# Designing a minibinder against a DUF2019 domain

The target is a DUF2019 domain-containing protein from Actinomycetes, and the sequence used may be only one domain of it. Its binding site is built from helices and neighboring loops, mixing nonpolar and charged side chains.

Target sequence: MTSSVPPDVPALIERYEALAVAWDTEAVAKRANKIFDQLHAIALHLRPDAEGRKRLEALLAHPNRGVRLKAAGDCLAWASPAAVSALEELVTPRGRHSLSAETTLQEFRAGRMSVDW

Starting binder, 71 residues: RLFRLEDVLAHIPGPVGDPRKILDGLDEEAQRMYEAIEAMEADDDVDDEVIEAALRPLTQAVLEEIYRRRQ

Co-folded model of the target and the binder:
């Protein structure tokens, strides 16, 4: 509860990236879910801000597939065409996170995905 | 491995919102599917394509349970 006043957008993106790398490598589901909640909270802060959205979309080109997956999911909140493309690139060729990217696209295209949780 | 159950449970964006409860609350059939996939992953002779094919129905069952719990 101690960080209710968010840092500026560059600081939030830096924290998001570090957390997304940690999320990708975390083997224990409970710890990964805590990191995922923190990533979600940052995305909620960035979503209403135009610079925040632009910087989050810049992560769609990140070398880490997990960072690309997480950022793409968060950018679907404004139906980012770049996020859809990034997810499609994760689906084929098959590799780490391909099933998750495929499932995310399916849920998004079917209108079943919620972003306000 | 290329595909892991933990990746599906922890990493689906949006309404997966309580993945911690999904692992604790899977019904007996989903639990059997999970155990079978773990056995496949431990077996070096099982191709990744076979493991992915087994993961798809479990992924769907997990999504259905997530959506059910949000009701």

At the start, binder Phe3, Val8 and Leu55 gather around target Leu99, while binder Asp7, Glu52 and Arg56 form salt bridges with target Arg96, Arg94 and Glu102, respectively. All structures and binding outcomes here are computed predictions, not measurements. Each trial mutates the baseline, the best binder so far.

## 1. A10Y

A10Y is expected to help binding. In the binder's first helix, Ala10 only grazes target Trp23 and Phe36. Tyrosine reaches farther, packing against target Asn33 and Phe36 and hydrogen bonding to the Asn33 backbone. Its ring and hydroxyl appear to suit this partly aromatic, partly polar surface. A10Y joins the baseline.

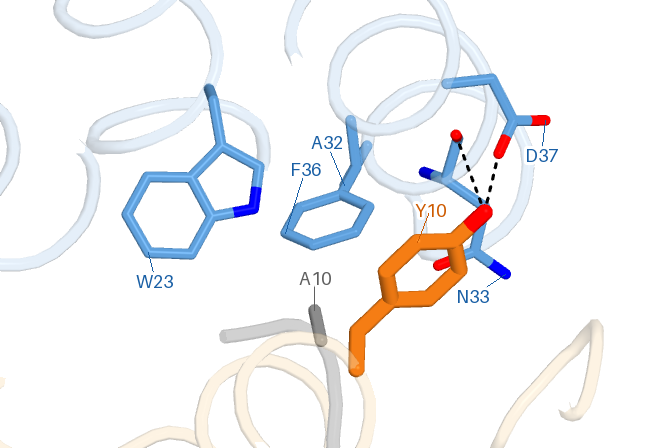
A10Y near target Trp23, Asn33 and Phe36, with the old side chain gray, the new one orange and target residues blue. Only one of the repeated predictions is pictured each time, with dashes for its possible hydrogen bonds; the text follows the consensus of the predictions, so the two can differ.

## 2. R1K + L2K + L55I + L63Y

With R1K + L2K + L55I + L63Y, predicted binding is much weaker. In the baseline, the binder's opening residues Arg1 and Leu2 engage the target's Gly95–His97 loop, while its third-helix Leu55 and Leu63 rest on target Leu99 and Glu107. The variant has no reliable docked arrangement. Both regions change together, so no single mutation can be blamed, and all are discarded.

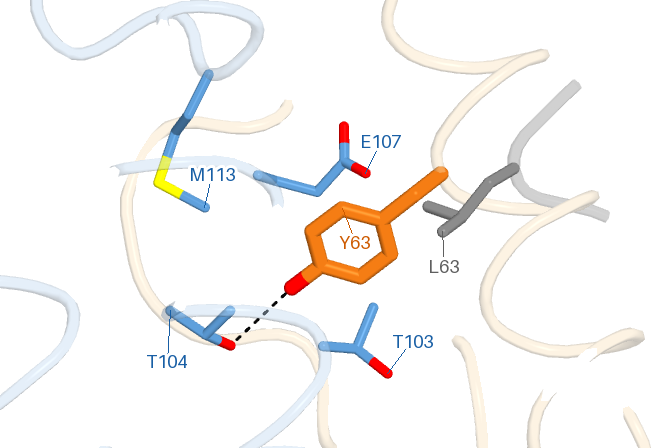
L63Y near target Thr103, Thr104, Glu107 and Met113.

## 3. A36R

A36R leaves predicted binding essentially unchanged. Position 36, in the binder's second helix, makes no lasting target contact as alanine or arginine, which probably explains the indifference. Binder Glu6 and His11 pick up contacts elsewhere without clear benefit. Ala36 stays.

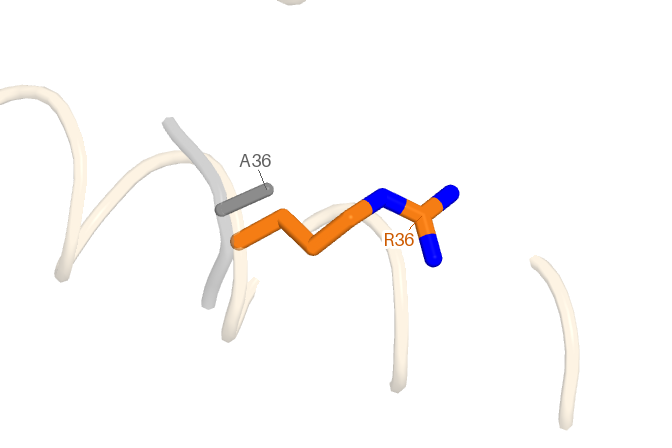
A36R, with no target residue near enough to draw.

## 4. L2Q + Y10H + I12E + P15K

The binder carrying L2Q + Y10H + I12E + P15K is less likely to bind, by the model. The mutations replace Leu2, Tyr10 and two more first-helix residues, Ile12 and Pro15, which lie against target Glu107 and Trp117. No dependable pose emerges. Lost nonpolar packing may contribute, as may repulsion between binder Glu12 and target Glu107. The baseline stands.

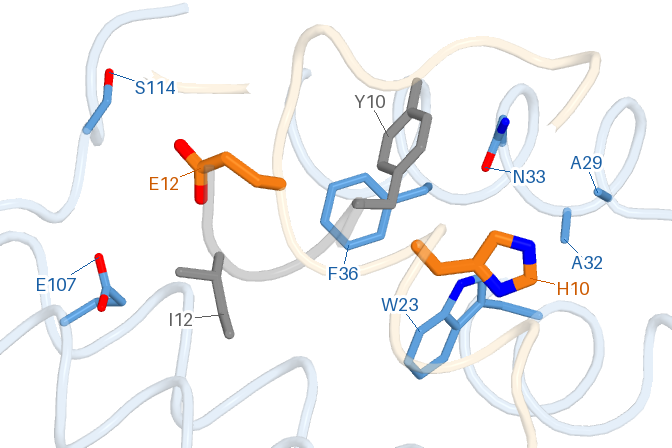
Y10H and I12E near target Asn33, Phe36 and Glu107.

## 5. R56Y

R56Y is expected to hurt binding. Arg56, in the binder's third helix, packs against target Leu99 and forms a salt bridge with Glu102, though it also lies near the like-charged target Arg94. Neutral tyrosine cannot supply that bridge, a plausible reason the model no longer places the binder with confidence. Arg56 is kept.

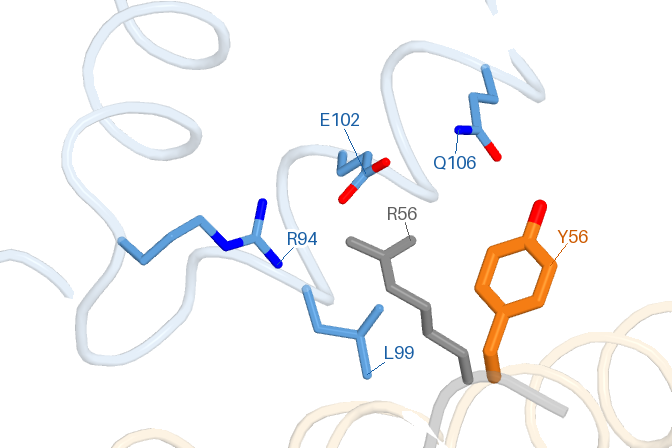
R56Y near target Arg94, Leu99 and Glu102.

## 6. D7Q + V8E + I12A + P15L

For D7Q + V8E + I12A + P15L, predicted binding is sharply reduced. All four lie in the binder's first helix. Asp7 has only marginal contacts in this baseline, but Val8, Ile12 and Pro15 pack against target Thr103, Glu107 and Trp117. Charging Val8 or shortening Ile12 could disrupt that face, although the variant's uncertain pose cannot confirm either. The set is dropped.

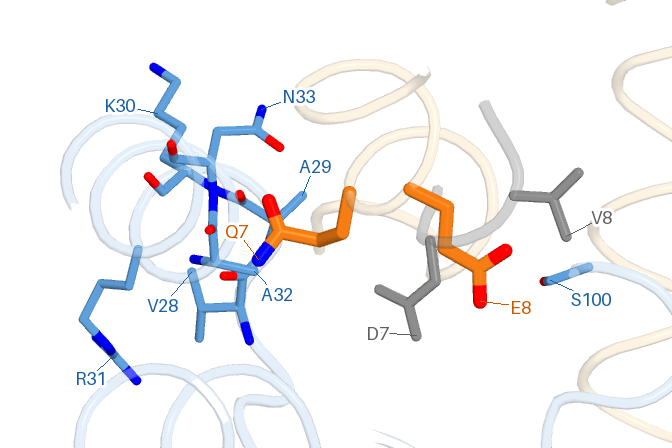
V8E and D7Q overlaid on the earlier pose, near target Ala29, Lys30, Asn33 and Ser100.

## 7. R4K

R4K makes little difference to predicted binding. Arg4, in the binder's opening loop, hydrogen bonds to the backbone of target Glu26 but sits near the positive Arg96. Lysine only brushes Glu26, so a lost bond may be offset by reduced repulsion. Arg4 remains.

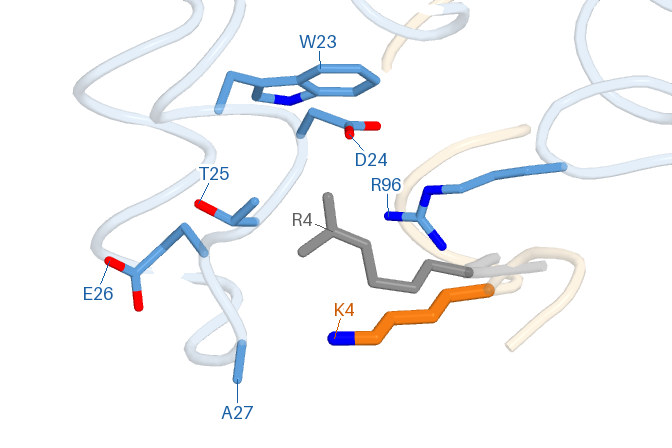
R4K near target Glu26 and Arg96.

## 8. E52N

Predicted binding is far weaker with E52N. The binder's third-helix Glu52 forms a salt bridge with target Arg94, despite lying near the negative Glu102. Asparagine is shorter and uncharged, and the variant finds no convincing pose. The bridge seems to outweigh the nearby repulsion, and Glu52 stays.

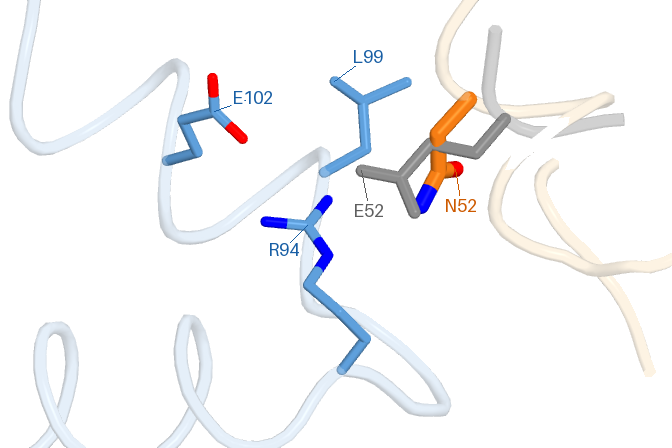
E52N near target Arg94, Leu99 and Glu102.

## 9. D7V + H11F + T59I + Y67H

With D7V + H11F + T59I + Y67H, predicted binding is improved. In the binder's first helix, Val7 packs against target Trp23, which aspartate barely reached. Phe11 retains histidine's contacts with target Leu69 and Gly73, trading Thr104 for Lys70. In the third helix, Ile59 turns a glancing contact with target Leu99 into packing, while His67 preserves tyrosine's hydrogen bond to target Glu107 and contact with Arg112.

Better matching of nonpolar surfaces is a reasonable explanation, but the credit belongs to the group. All four enter the baseline.

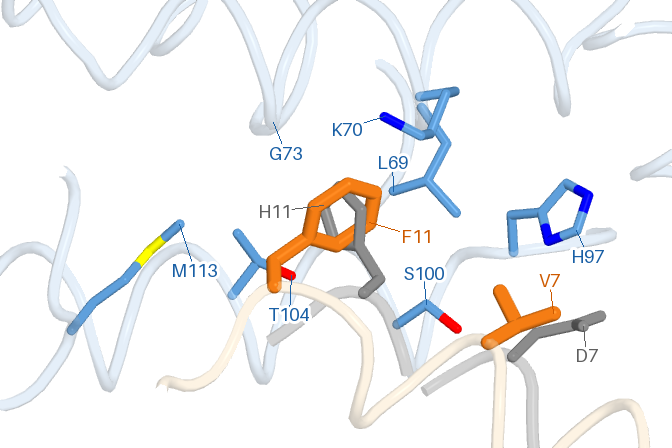
H11F and D7V near target Leu69, Lys70, Gly73 and Ser100.

## 10. L2M + Y10F + F11P + L63A

L2M + Y10F + F11P + L63A is expected to hurt binding. The pose shifts, and binder Phe10 loses all of tyrosine's contacts with target Trp23, Asn33 and Phe36. Binder Pro11, which may distort its helix, contacts target Thr104 in place of Leu69, Lys70 and Gly73, and binder Ala63 scarcely reaches target Glu107. Binder Met2 engages target Gly95 and His97, where Leu2 currently has no steady contact, but apparently cannot compensate. None is adopted.

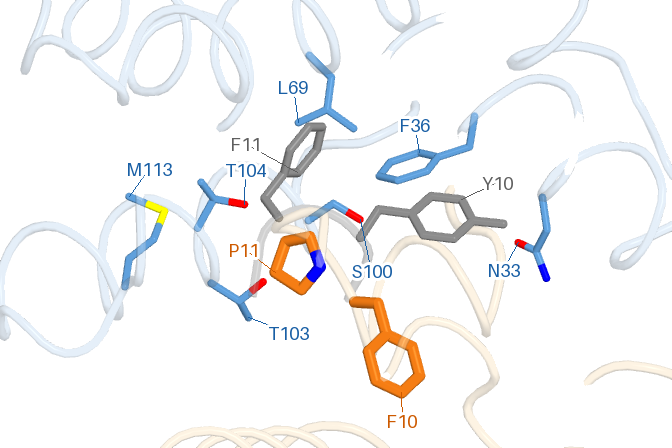
F11P and Y10F near target Asn33, Phe36, Leu69 and Thr104.

## 11. E52Q + I59F + L63N + R70L

After E52Q + I59F + L63N + R70L, the binder is much less likely to bind, by the model. These third-helix mutations remove the charge that pairs with target Arg94, add bulk against target Leu99, put an amide against target Glu107 and replace a lightly engaged arginine. No reliable pose results. The loss echoes E52N, though the other mutations may contribute. The baseline is retained.

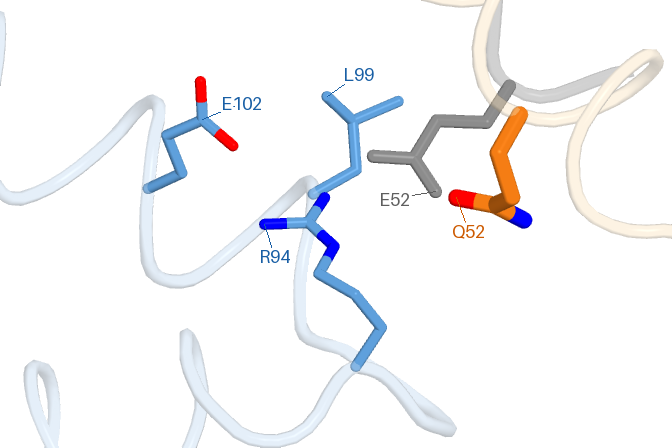
E52Q overlaid on the earlier pose, near target Arg94, Leu99 and Glu102.

## 12. E52I

E52I gives weaker predicted binding. Binder Ile52 packs against target Arg94 but loses glutamate's salt bridge and its contact with target Leu99. Binder Glu49 now pairs with Arg94, which may cushion the loss. As with asparagine, an uncharged residue falls short, so Glu52 is kept.

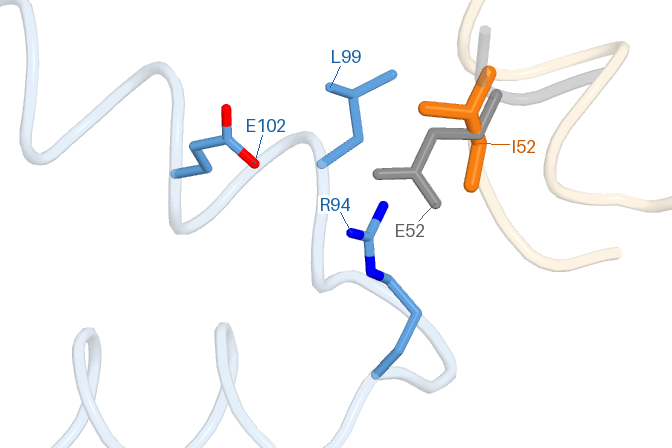
E52I near target Arg94, Leu99 and Glu102.

## 13. L2D + V7A + I59A + L63K

Predicted binding is greatly reduced by L2D + V7A + I59A + L63K. The alanines shorten the binder side chains that meet target Trp23 and Leu99, and two leucines become charged. Binder Lys63 might in principle pair with target Glu107, but there is no trustworthy pose to show it. The combined loss of nonpolar surface is a likely cause, and the variant is set aside.

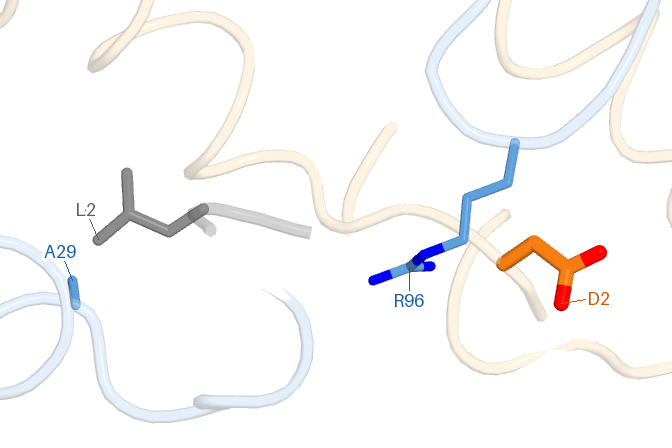
L2D overlaid on the earlier pose, near target Ala29 and Arg96.

## 14. L55Y

Predicted binding holds about level with L55Y. Both leucine and tyrosine pack against target Leu99 from the binder's third helix, suggesting room for a larger side chain but no reward for it. New contacts elsewhere, including a salt bridge from binder Arg20 to target Asp37, bring no clear gain. Leu55 stays.

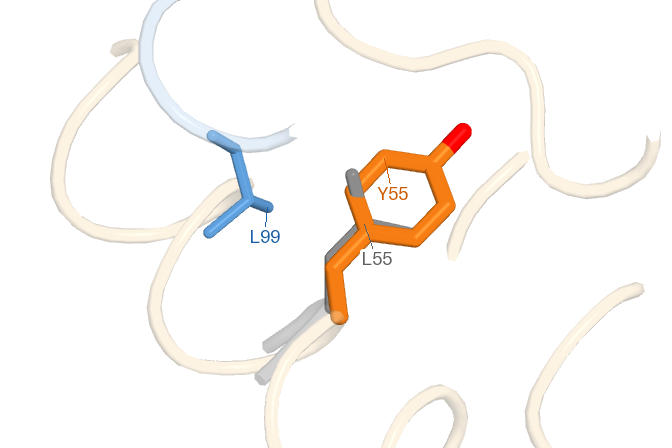
L55Y beside target Leu99.

## 15. F11H

F11H leaves predicted binding about the same. The restored binder histidine packs against target Phe36 and Lys70, whereas phenylalanine meets Leu69, Lys70 and Gly73. Either ring appears to serve, so the gain in trial 9 probably owes little to H11F alone. Phe11 remains.

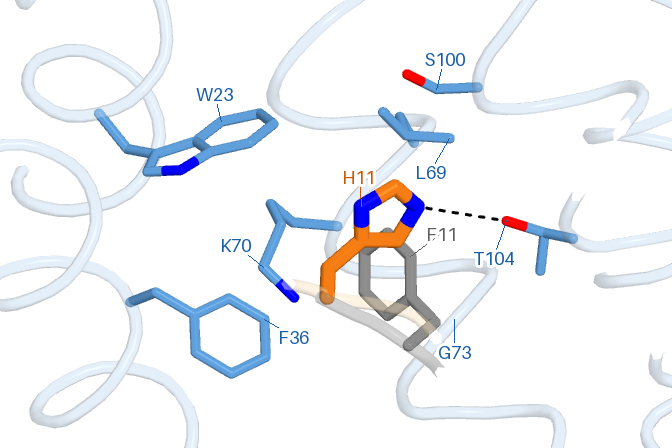
F11H near target Phe36, Leu69, Lys70 and Gly73.

## 16. R56L

With R56L, predicted binding is weaker. Binder Leu56 cannot form a salt bridge with target Glu102 and makes only slight contact with Leu99. Both leucine and tyrosine thus fall short, suggesting that this position needs arginine's charge and reach. The baseline keeps Arg56.

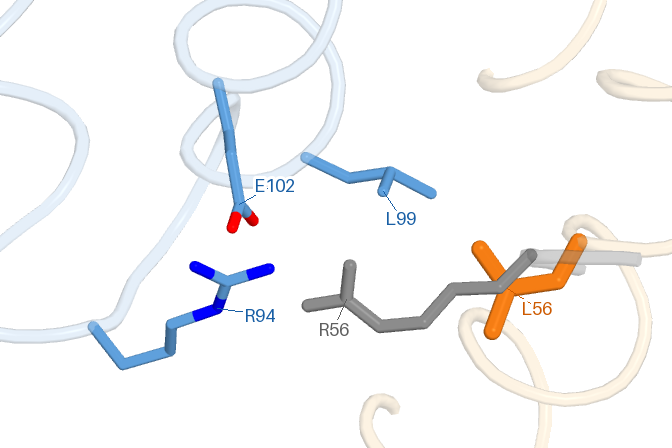
R56L near target Arg94, Leu99 and Glu102.

## 17. P15L

P15L makes predicted binding much stronger. In this baseline, the binder's first-helix Pro15 has no steady target contact. Leucine packs against target Gly73, Thr104 and Met113, plausibly filling space left open by glycine's lack of a side chain.

The pose also shifts. Binder Leu2 regains its backbone hydrogen bond with target His97, and binder Glu6 forms a salt bridge with target Lys30, while binder Ile12 and His67 lose contacts with target Glu107. P15L also appeared in trial 6, where its companions or the earlier baseline may have masked its value. It now joins the baseline.

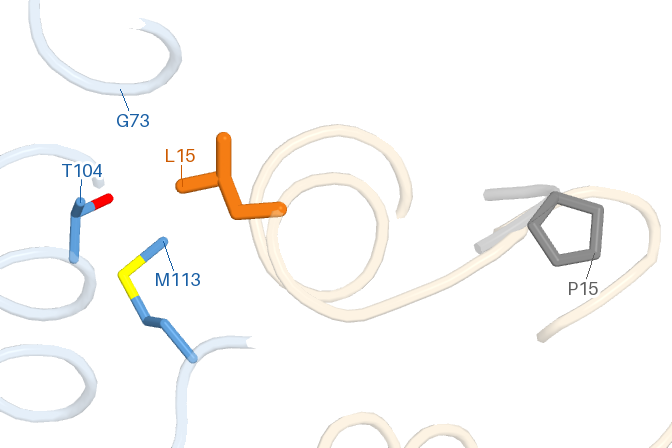
P15L near target Gly73, Thr104 and Met113, with the old binder overlaid on the new pose.

## 18. L2S

L2S is expected to hurt binding severely. Binder Leu2 packs against target Gly95 and Arg96 and shares a backbone hydrogen bond with His97. Serine barely meets this loop, the pose shifts, and binder Glu6 loses its bridge to target Lys30. Although serine has the same backbone, the leucine side chain seems needed to hold it in place. Leu2 is kept.

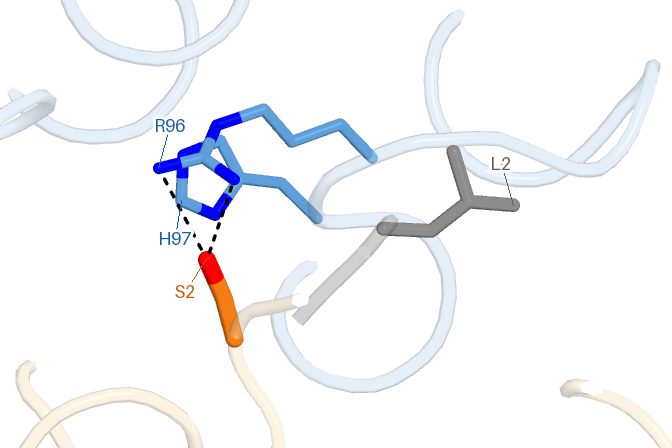
L2S near target Arg96 and His97, with the old binder overlaid on the new pose.

## What the target favors

The best design is that of trial 17, carrying D7V + A10Y + H11F + P15L + T59I + Y67H. Its predicted binding is much stronger than the starting binder's, and its interface is modeled with confidence.

Final sequence: RLFRLEVVLYFIPGLVGDPRKILDGLDEEAQRMYEAIEAMEADDDVDDEVIEAALRPLIQAVLEEIHRRRQ

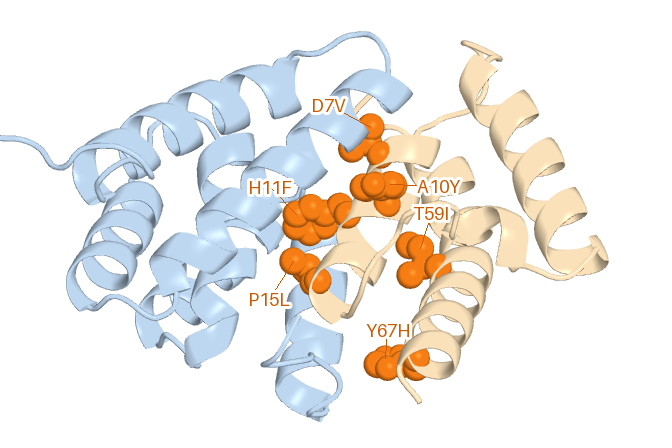
The final complex, with the target pale blue, the binder pale orange and the changed side chains as orange spheres.

Along the binder's first helix, the predictions favor tyrosine at 10 against target Asn33, Phe36 and Asp37, a ring at 11 near target Lys70, and leucine at 15 against target Gly73, Thr104 and Met113. In the opening loop, they favor leucine at 2 against target Gly95–His97. Binder Val7 on target Trp23 and Ile59 on target Leu99 fit this nonpolar pattern, though neither is tested alone, and position 55 accepts leucine or tyrosine.

In the third helix, the predictions favor two complementary charges: binder Glu52 for target Arg94 and binder Arg56 for target Glu102. They argue against neutralizing either charge, putting a small polar residue at position 2, or replacing several nonpolar contact residues at once with small or charged ones.